# Shaping a nanobody interface against LiaR

The starting design is a 125-residue nanobody directed at LiaR, a bacterial transcriptional regulatory protein. Every structure and binding effect described here comes from computation, and none is measured.

Target sequence: MDTRVMIVDDHKMFRDGLRVLINAEPDMEVVGEAVDGREAVEMARRLLPDVVVMDISMPGMNGIEAMRHLIRDRPEVKVIMLSMYSSGPLVQSVIAAGAAGYVLKGSDFAELAAAIRSARGRLGR

Starting nanobody: QVQLQESGGGLVQAGGSLRLSCAASGHTSSIKVMGWFRQAPGKEREFVGAILRIGDLTSYADSVKDRFTISRDNAKNTVYLEMNNLKPEDTAVYYCAAQNLFIIPVSDEDNYKYWGQGTQVTVSS

Computed backbone of the complex, before any changes:
Amino acid sequence: MDTRVMIVDDHKMFRDGLRVLINAEPDMEVVGEAVDGREAVEMARRLLPDVVVMDISMPGMNGIEAMRHLIRDRPEVKVIMLSMYSSGPLVQSVIAAGAAGYVLKGSDFAELAAAIRSARGRLGR
Amino acid sequence: QVQLQESGGGLVQAGGSLRLSCAASGHTSSIKVMGWFRQAPGKEREFVGAILRIGDLTSYADSVKDRFTISRDNAKNTVYLEMNNLKPEDTAVYYCAAQNLFIIPVSDEDNYKYWGQGTQVTVSS
């Protein structure tokens, strides 16, 4: 069964690229895309994704707040945060909010794909 | 491919100190998290602590929090576990583990892909 992935990022070209790459994997599919945290929360309630890939660099607290709402609504949902940067305080906030993983945007797509699989519980062991 | 080798185990009196080392080799630049786990005779393996590449953030099990410290030597690709005020209940085989992903929680042994062979620590009363 395909892992059902939702992408949340306010940059269209980046979302388009991720959609193509994720849909090319044999074990996953993009079931929805959102441009901000409010839309992500509303869409997740309808689509019930397995994994949400959410850009941490989106404007303001909406990204972190959105993750909290997603997890509160469905504790089984796995949220992987994407970021252009990493810092101790930022990573601590992401962990405290209940993220399943953290991936730098500059990383190879294989790293994101592996994180999605691991978060779903399908480890590459 | 990452290989891990623990060293520094041995026999120590209660109240004493010991430093374990975990030397990493292979694709060490891919390592995101280094963890320490331990297994006492007849018990399941349990989390001791971890250090993240990002910001050298550390996390510890409650049972060791004020007594153990994890640090990293960037030049040697080595992580250390400094164990102070050791107690007989700290007696265990100590394992070093690594993730080439940042999957949360770092206390879940199933999130670690690479494992060392273990080093015995025995704390006498």

Residues are numbered sequentially along each chain, not by an antibody scheme. The binder's CDR3 lies along a target strand, with backbone hydrogen bonds from binder F102 to target Y102 and from binder I104 to target A100. Binder L101 and I103 face the helix carrying target E111, A114, A115 and S118. In CDR2, binder I54 and L57 cover the area around target V91, while K32 in CDR1 forms a salt bridge with target E111.

Each variant is compared with its parent, the best design up to that point.

## Where CDR3 and CDR2 meet the target

Binder L101 rests against E111 and A114 on the target helix. What does L101Y, which puts a phenol ring there, do?

Result: Predicted binding is far weaker, and the edit is dropped. The variant has no reliable placement on the target, so its contacts cannot be read. Tyrosine may be too long and rigid for the space leucine occupies.

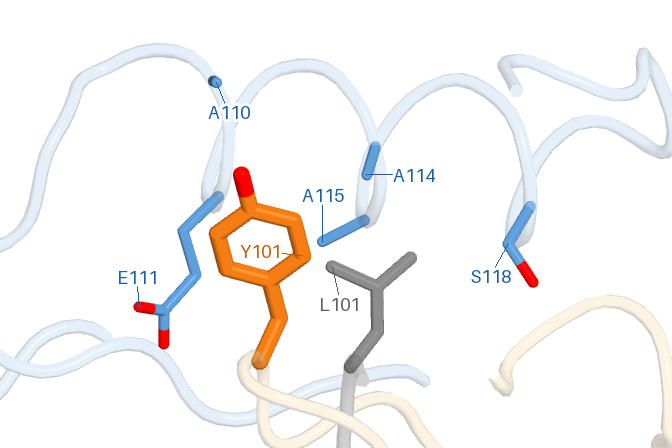
The L101Y edit near target E111, A114 and A115, with the old side chain in gray, the new one in orange and target residues in blue. Dashes in these pictures mark polar contacts in a single prediction; the text goes by what most predictions agree on, which may be fewer bonds.

Binder I54 touches target S86, S87, V91 and Y102, a mix of polar and hydrophobic residues. How does the polar replacement I54N fare?

Result: The edit is predicted to be severely damaging, and the parent stays. Again no trustworthy bound arrangement emerges. An amide is probably a poor substitute for hydrocarbon against the target's valine and tyrosine ring.

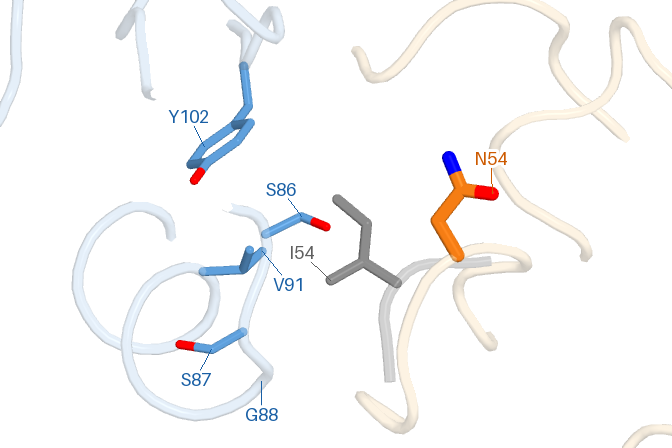
The I54N edit with target S86, S87, V91 and Y102.

Binder F102 contacts target V91 and Y102, and pairs its backbone with that of the tyrosine. What follows when F102N trades its ring for an amide?

Result: Predicted binding is much stronger, and this variant becomes the parent. N102 gives up target V91 but keeps the backbone pairing and the contact with Y102, and its side chain adds a hydrogen bond to that residue's backbone. CDR2 also adjusts: binder I54 exchanges target S87 for L104, and binder G55 gains a backbone hydrogen bond with target S86. Satisfying the strand's polar backbone appears to be worth more here than an aromatic ring.

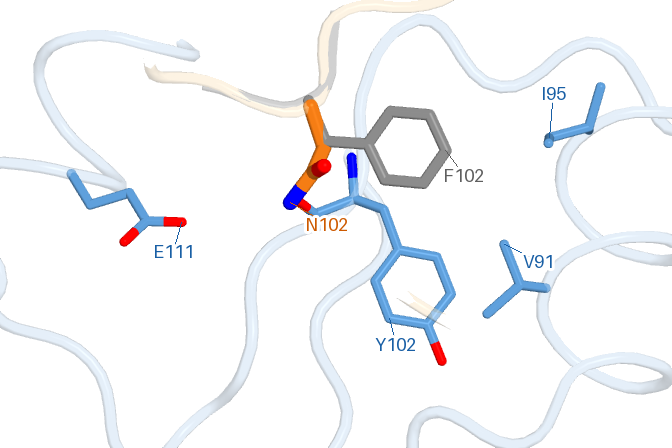
The F102N edit with target V91, I95, Y102 and E111.

Binder G55 now bonds, backbone to backbone, with target S86. What happens when G55T gives it a side chain?

Result: The modelled interface deteriorates sharply, so glycine stays. T55 touches target S87, G88 and V91 but loses the hydrogen bond. Binder I54 lets go of target V91 and Y102, and binder L57 of target G88; a new salt bridge from binder D108 to target R125 does not compensate. The side chain likely pushes CDR2 out of position.

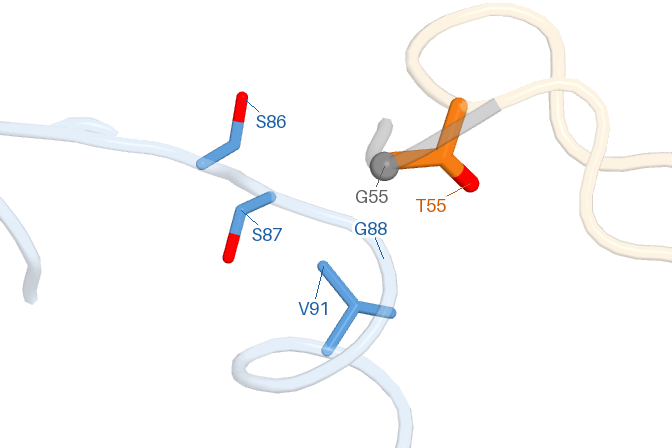
The G55T edit with target S86, S87, G88 and V91.

## The helix face and the strand edge

Binder V33 has no lasting contact with the target, while binder I103 lies against target A115 and S118. What is the effect of V33T/I103L?

Result: The pair is predicted to strengthen binding, and both edits are carried forward. T33 remains off the interface, and L103 meets the same residues as isoleucine did. The contacts do not explain the gain, and neither edit can be credited alone.

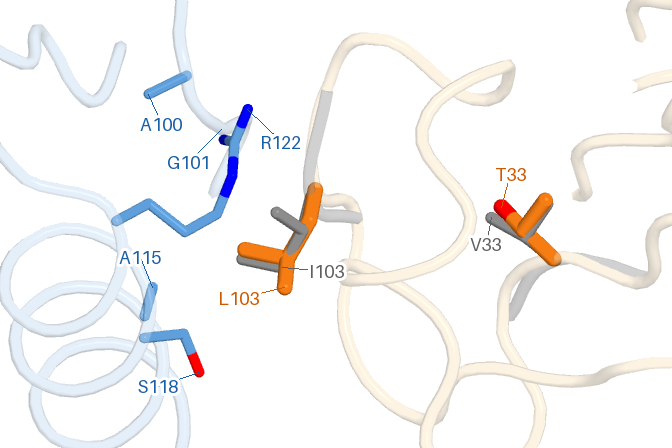
The V33T/I103L variant, shown around target A115, S118 and R122.

Binder N102 hydrogen-bonds to the backbone of target Y102, and binder L103 sits by target A115 and S118. How do rings at both positions, N102H/L103F, perform?

Result: Predicted binding is greatly reduced, and the parent is retained. No dependable complex is obtained. Histidine may not reproduce asparagine's bonding, or phenylalanine may crowd the helix, but this variant cannot separate the two.

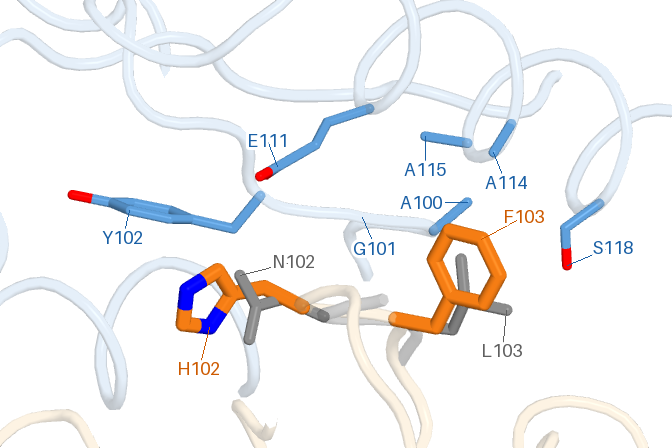
The N102H/L103F edits with target Y102, A114, A115 and S118.

Binder K32 forms a salt bridge with target E111. What does K32H make of that pairing?

Result: The edit is predicted to weaken binding greatly and is discarded. H32 only grazes E111. Histidine is shorter than lysine and mostly uncharged at neutral pH, so it probably lacks both the reach and the charge for this glutamate.

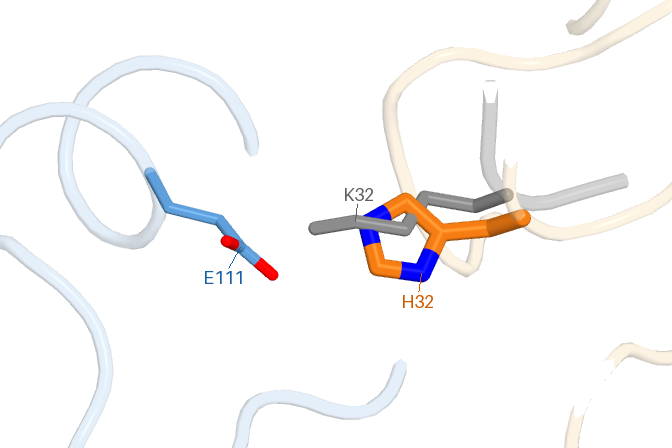
The K32H edit with target E111.

Binder L101 still lies against target E111 and A114. What about L101F, a ring without tyrosine's hydroxyl?

Result: Predicted binding is much weaker, and leucine stays. F101 keeps target A114 but loses E111. Since both aromatic replacements fare badly, the ring's bulk and shape are a likelier cause than the hydroxyl.

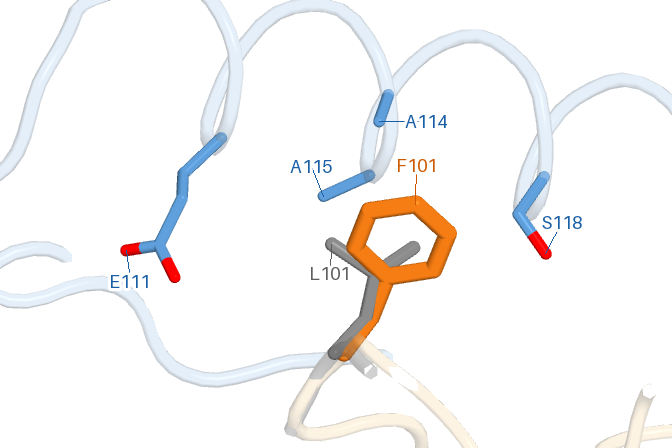
The L101F edit with target E111, A114, A115 and S118.

## The strand edge and the loop beside it

Binder N102 engages the backbone of target Y102 through both its main chain and its side chain. How does a small hydroxyl residue, introduced by N102S, compare?

Result: Predicted binding is reduced, so the parent is unchanged. S102 preserves the backbone pairing and still touches Y102, but the side-chain hydrogen bond disappears. Serine is probably too short to make it.

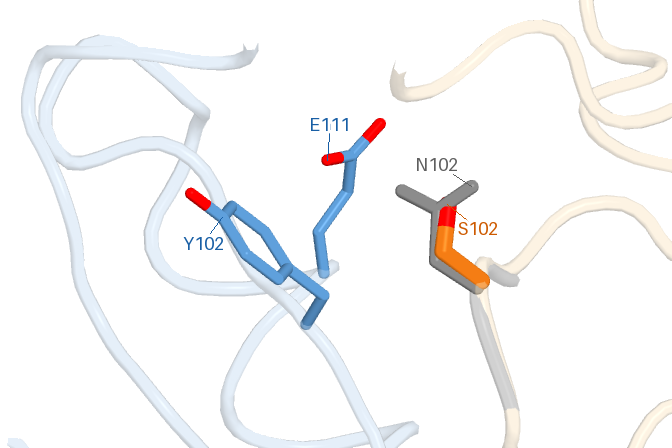
The N102S edit with target Y102 and E111.

Binder G55 sits in CDR2 with its backbone bonded to target S86. What does a large hydrophobic side chain, G55F, bring?

Result: The edit is predicted to be highly damaging and is not kept. F55 spreads over target S86, S87 and G88, yet the backbone bond is gone, and binder I54 loses target S86 and L104. As with threonine, added bulk seems to prevent the close approach that glycine allows.

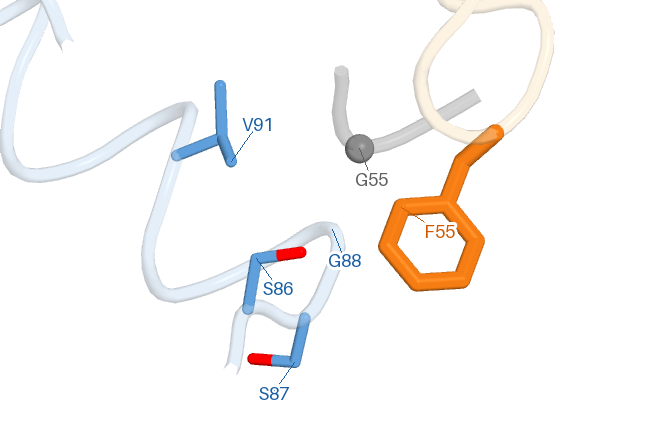
The G55F edit with target S86, S87, G88 and V91.

Back at binder N102, hydrogen-bonded to target Y102, how does the branched hydroxyl residue of N102T behave?

Result: The modelled interface deteriorates, and asparagine stays. Like serine, T102 holds the backbone pairing and the contact with Y102 without the side-chain bond. This suggests that polarity alone is not enough, and that the amide's length and geometry matter.

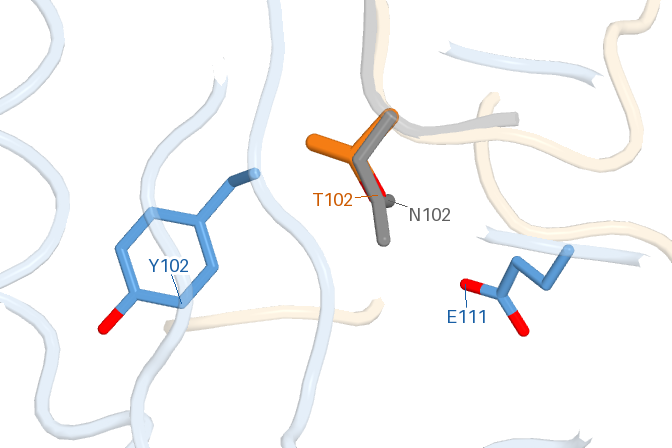
The N102T edit with target Y102 and E111.

## The hydrophobic patch and its rim

Binder I104 nestles against target I95, A99, A100 and G101, with a backbone hydrogen bond to A100. What happens when I104F enlarges it?

Result: Predicted binding is improved, making this variant the new parent. F104 retains those interactions and extends to target Y102, while its backbone gains a hydrogen bond to target R122. The target's small alanines and glycine plausibly leave room that a phenyl ring fills better than isoleucine.

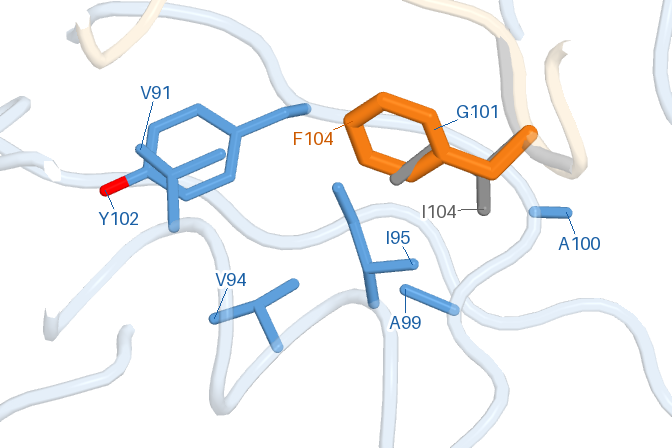
The I104F edit with target I95, A99, A100, G101 and Y102.

Binder I54 now contacts target S86, V91, Y102 and L104. What does the same substitution do here, as I54F?

Result: It is predicted to weaken binding, and isoleucine is retained. F54 keeps target S86, V91 and Y102 but loses L104. The hydrogen bonds from binder G55 to target S86 and from binder F104 to target R122 also go, as does a contact between binder D110 and target R125. The ring may hold CDR2 away from its close fit.

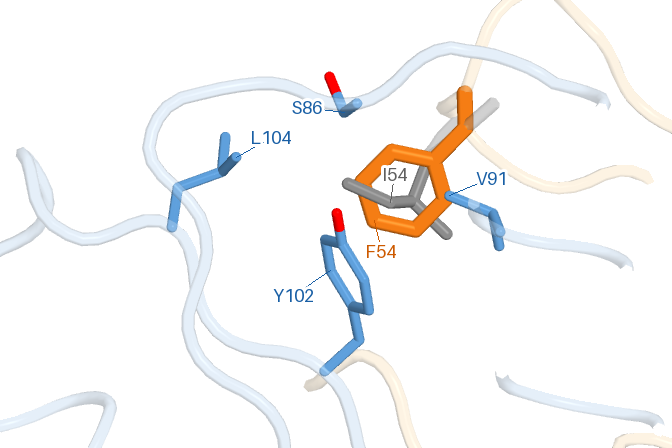
The I54F edit with target S86, V91, Y102 and L104.

Binder L57 leans on G88, V91 and Q92 of a target helix. How does L57Y affect this contact?

Result: Predicted binding is weaker, and the parent stands. Y57 keeps target V91 and Q92 and reaches I95, but leaves G88; binder D110 again loses target R125. Leucine may fit more snugly over the glycine, though the contacts alone do not settle the cause.

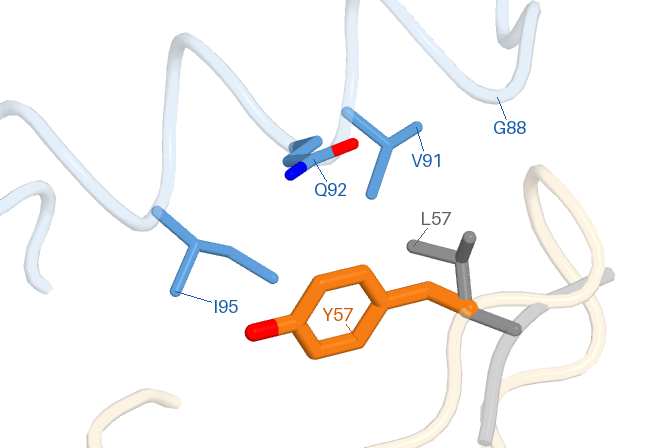
The L57Y edit with target G88, V91, Q92 and I95.

Binder F104 covers target I95 and the stretch from A99 to Y102, with backbone bonds to A100 and R122. What comes of a larger ring system, F104W?

Result: The modelled interface deteriorates, so phenylalanine stays. W104 adds target V91 and V94 and keeps the backbone bond with A100, but loses its close fit against A100 and the bond to R122. Binder D110 also parts from target R125. With isoleucine and tryptophan both behind phenylalanine, the patch appears to have a preferred size.

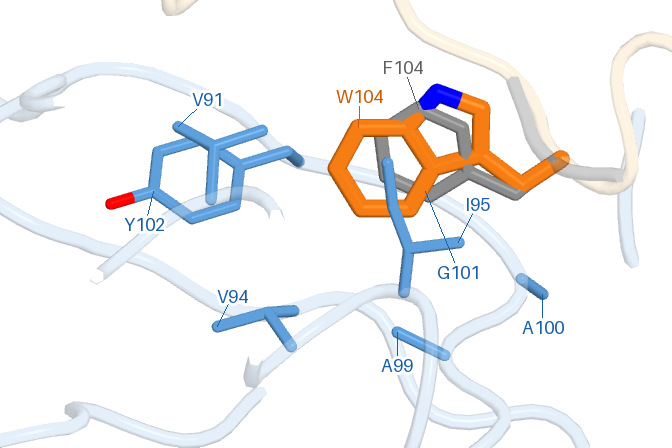
The F104W edit with target V91, V94, I95, A99, A100 and Y102.

Binder I54 meets target S86, V91, Y102 and L104, while binder D108 forms salt bridges with target R122 and R125. What is the combined effect of I54V/D108P?

Result: Predicted binding is far weaker, and neither edit is kept. V54 touches only target S87 and V91, and P108 makes no lasting contact. Hydrogen bonds are lost from binder G55 to target S86, from the binder's N102 side chain to target Y102, and from binder N111 to target R122. Reduced hydrophobic reach, the missing charge or proline's rigidity could each contribute; their shares are unknown.

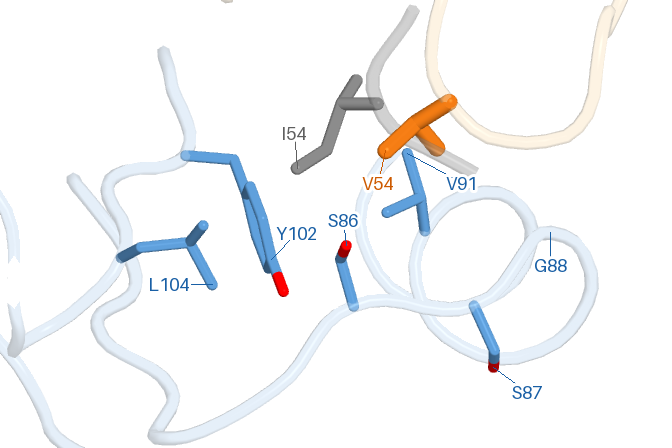
The I54V edit of the I54V/D108P variant, with target S86, S87, V91, Y102 and L104.

## The assembled interface

The best design overall carries V33T/F102N/I103L/I104F. Its predicted binding is far stronger than that of the starting design, and its interface is modelled with confidence.

Final nanobody: QVQLQESGGGLVQAGGSLRLSCAASGHTSSIKTMGWFRQAPGKEREFVGAILRIGDLTSYADSVKDRFTISRDNAKNTVYLEMNNLKPEDTAVYYCAAQNLNLFPVSDEDNYKYWGQGTQVTVSS

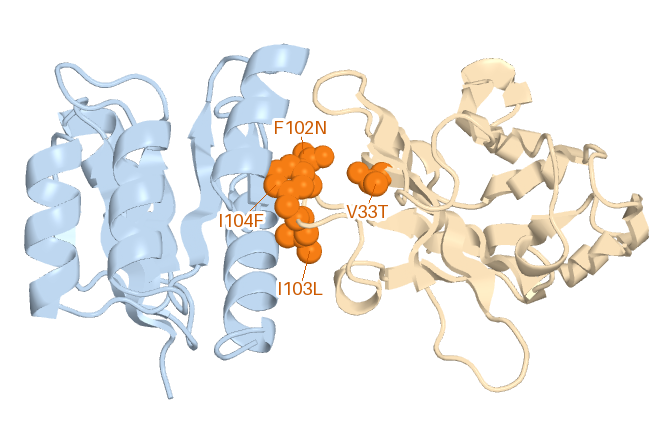
The whole final complex, with the target in pale blue, the binder in pale orange and side chains that differ from the start as orange spheres.

## What LiaR wants from a binder

The predictions favor a CDR3 that pairs its backbone with target A100 and Y102. At binder position 102 they prefer asparagine, whose side chain also bonds to that strand, over phenylalanine, serine or threonine. At binder 104 they prefer phenylalanine, which fills the patch by target I95 and A99 without tryptophan's bulk. Against the neighboring helix, they favor leucine over aromatic rings at binder 101. Leucine also serves at binder 103, although its benefit is seen only together with V33T.

In CDR2, the predictions favor isoleucine at 54 and leucine at 57 around target V91, with glycine at 55 allowing the backbone bond to target S86. At the rim, they favor the long, positive binder K32 opposite target E111. Binder D108, D110 and N111 engage the target's R122 and R125 region, though none is tested alone.

The changes to avoid, on these predictions, are rings at binder 54, 57 or 101, an amide at 54, added bulk at 55, and loss of the lysine at 32. Extra contact surface tends not to pay here when it costs a hydrogen bond to the target's backbone.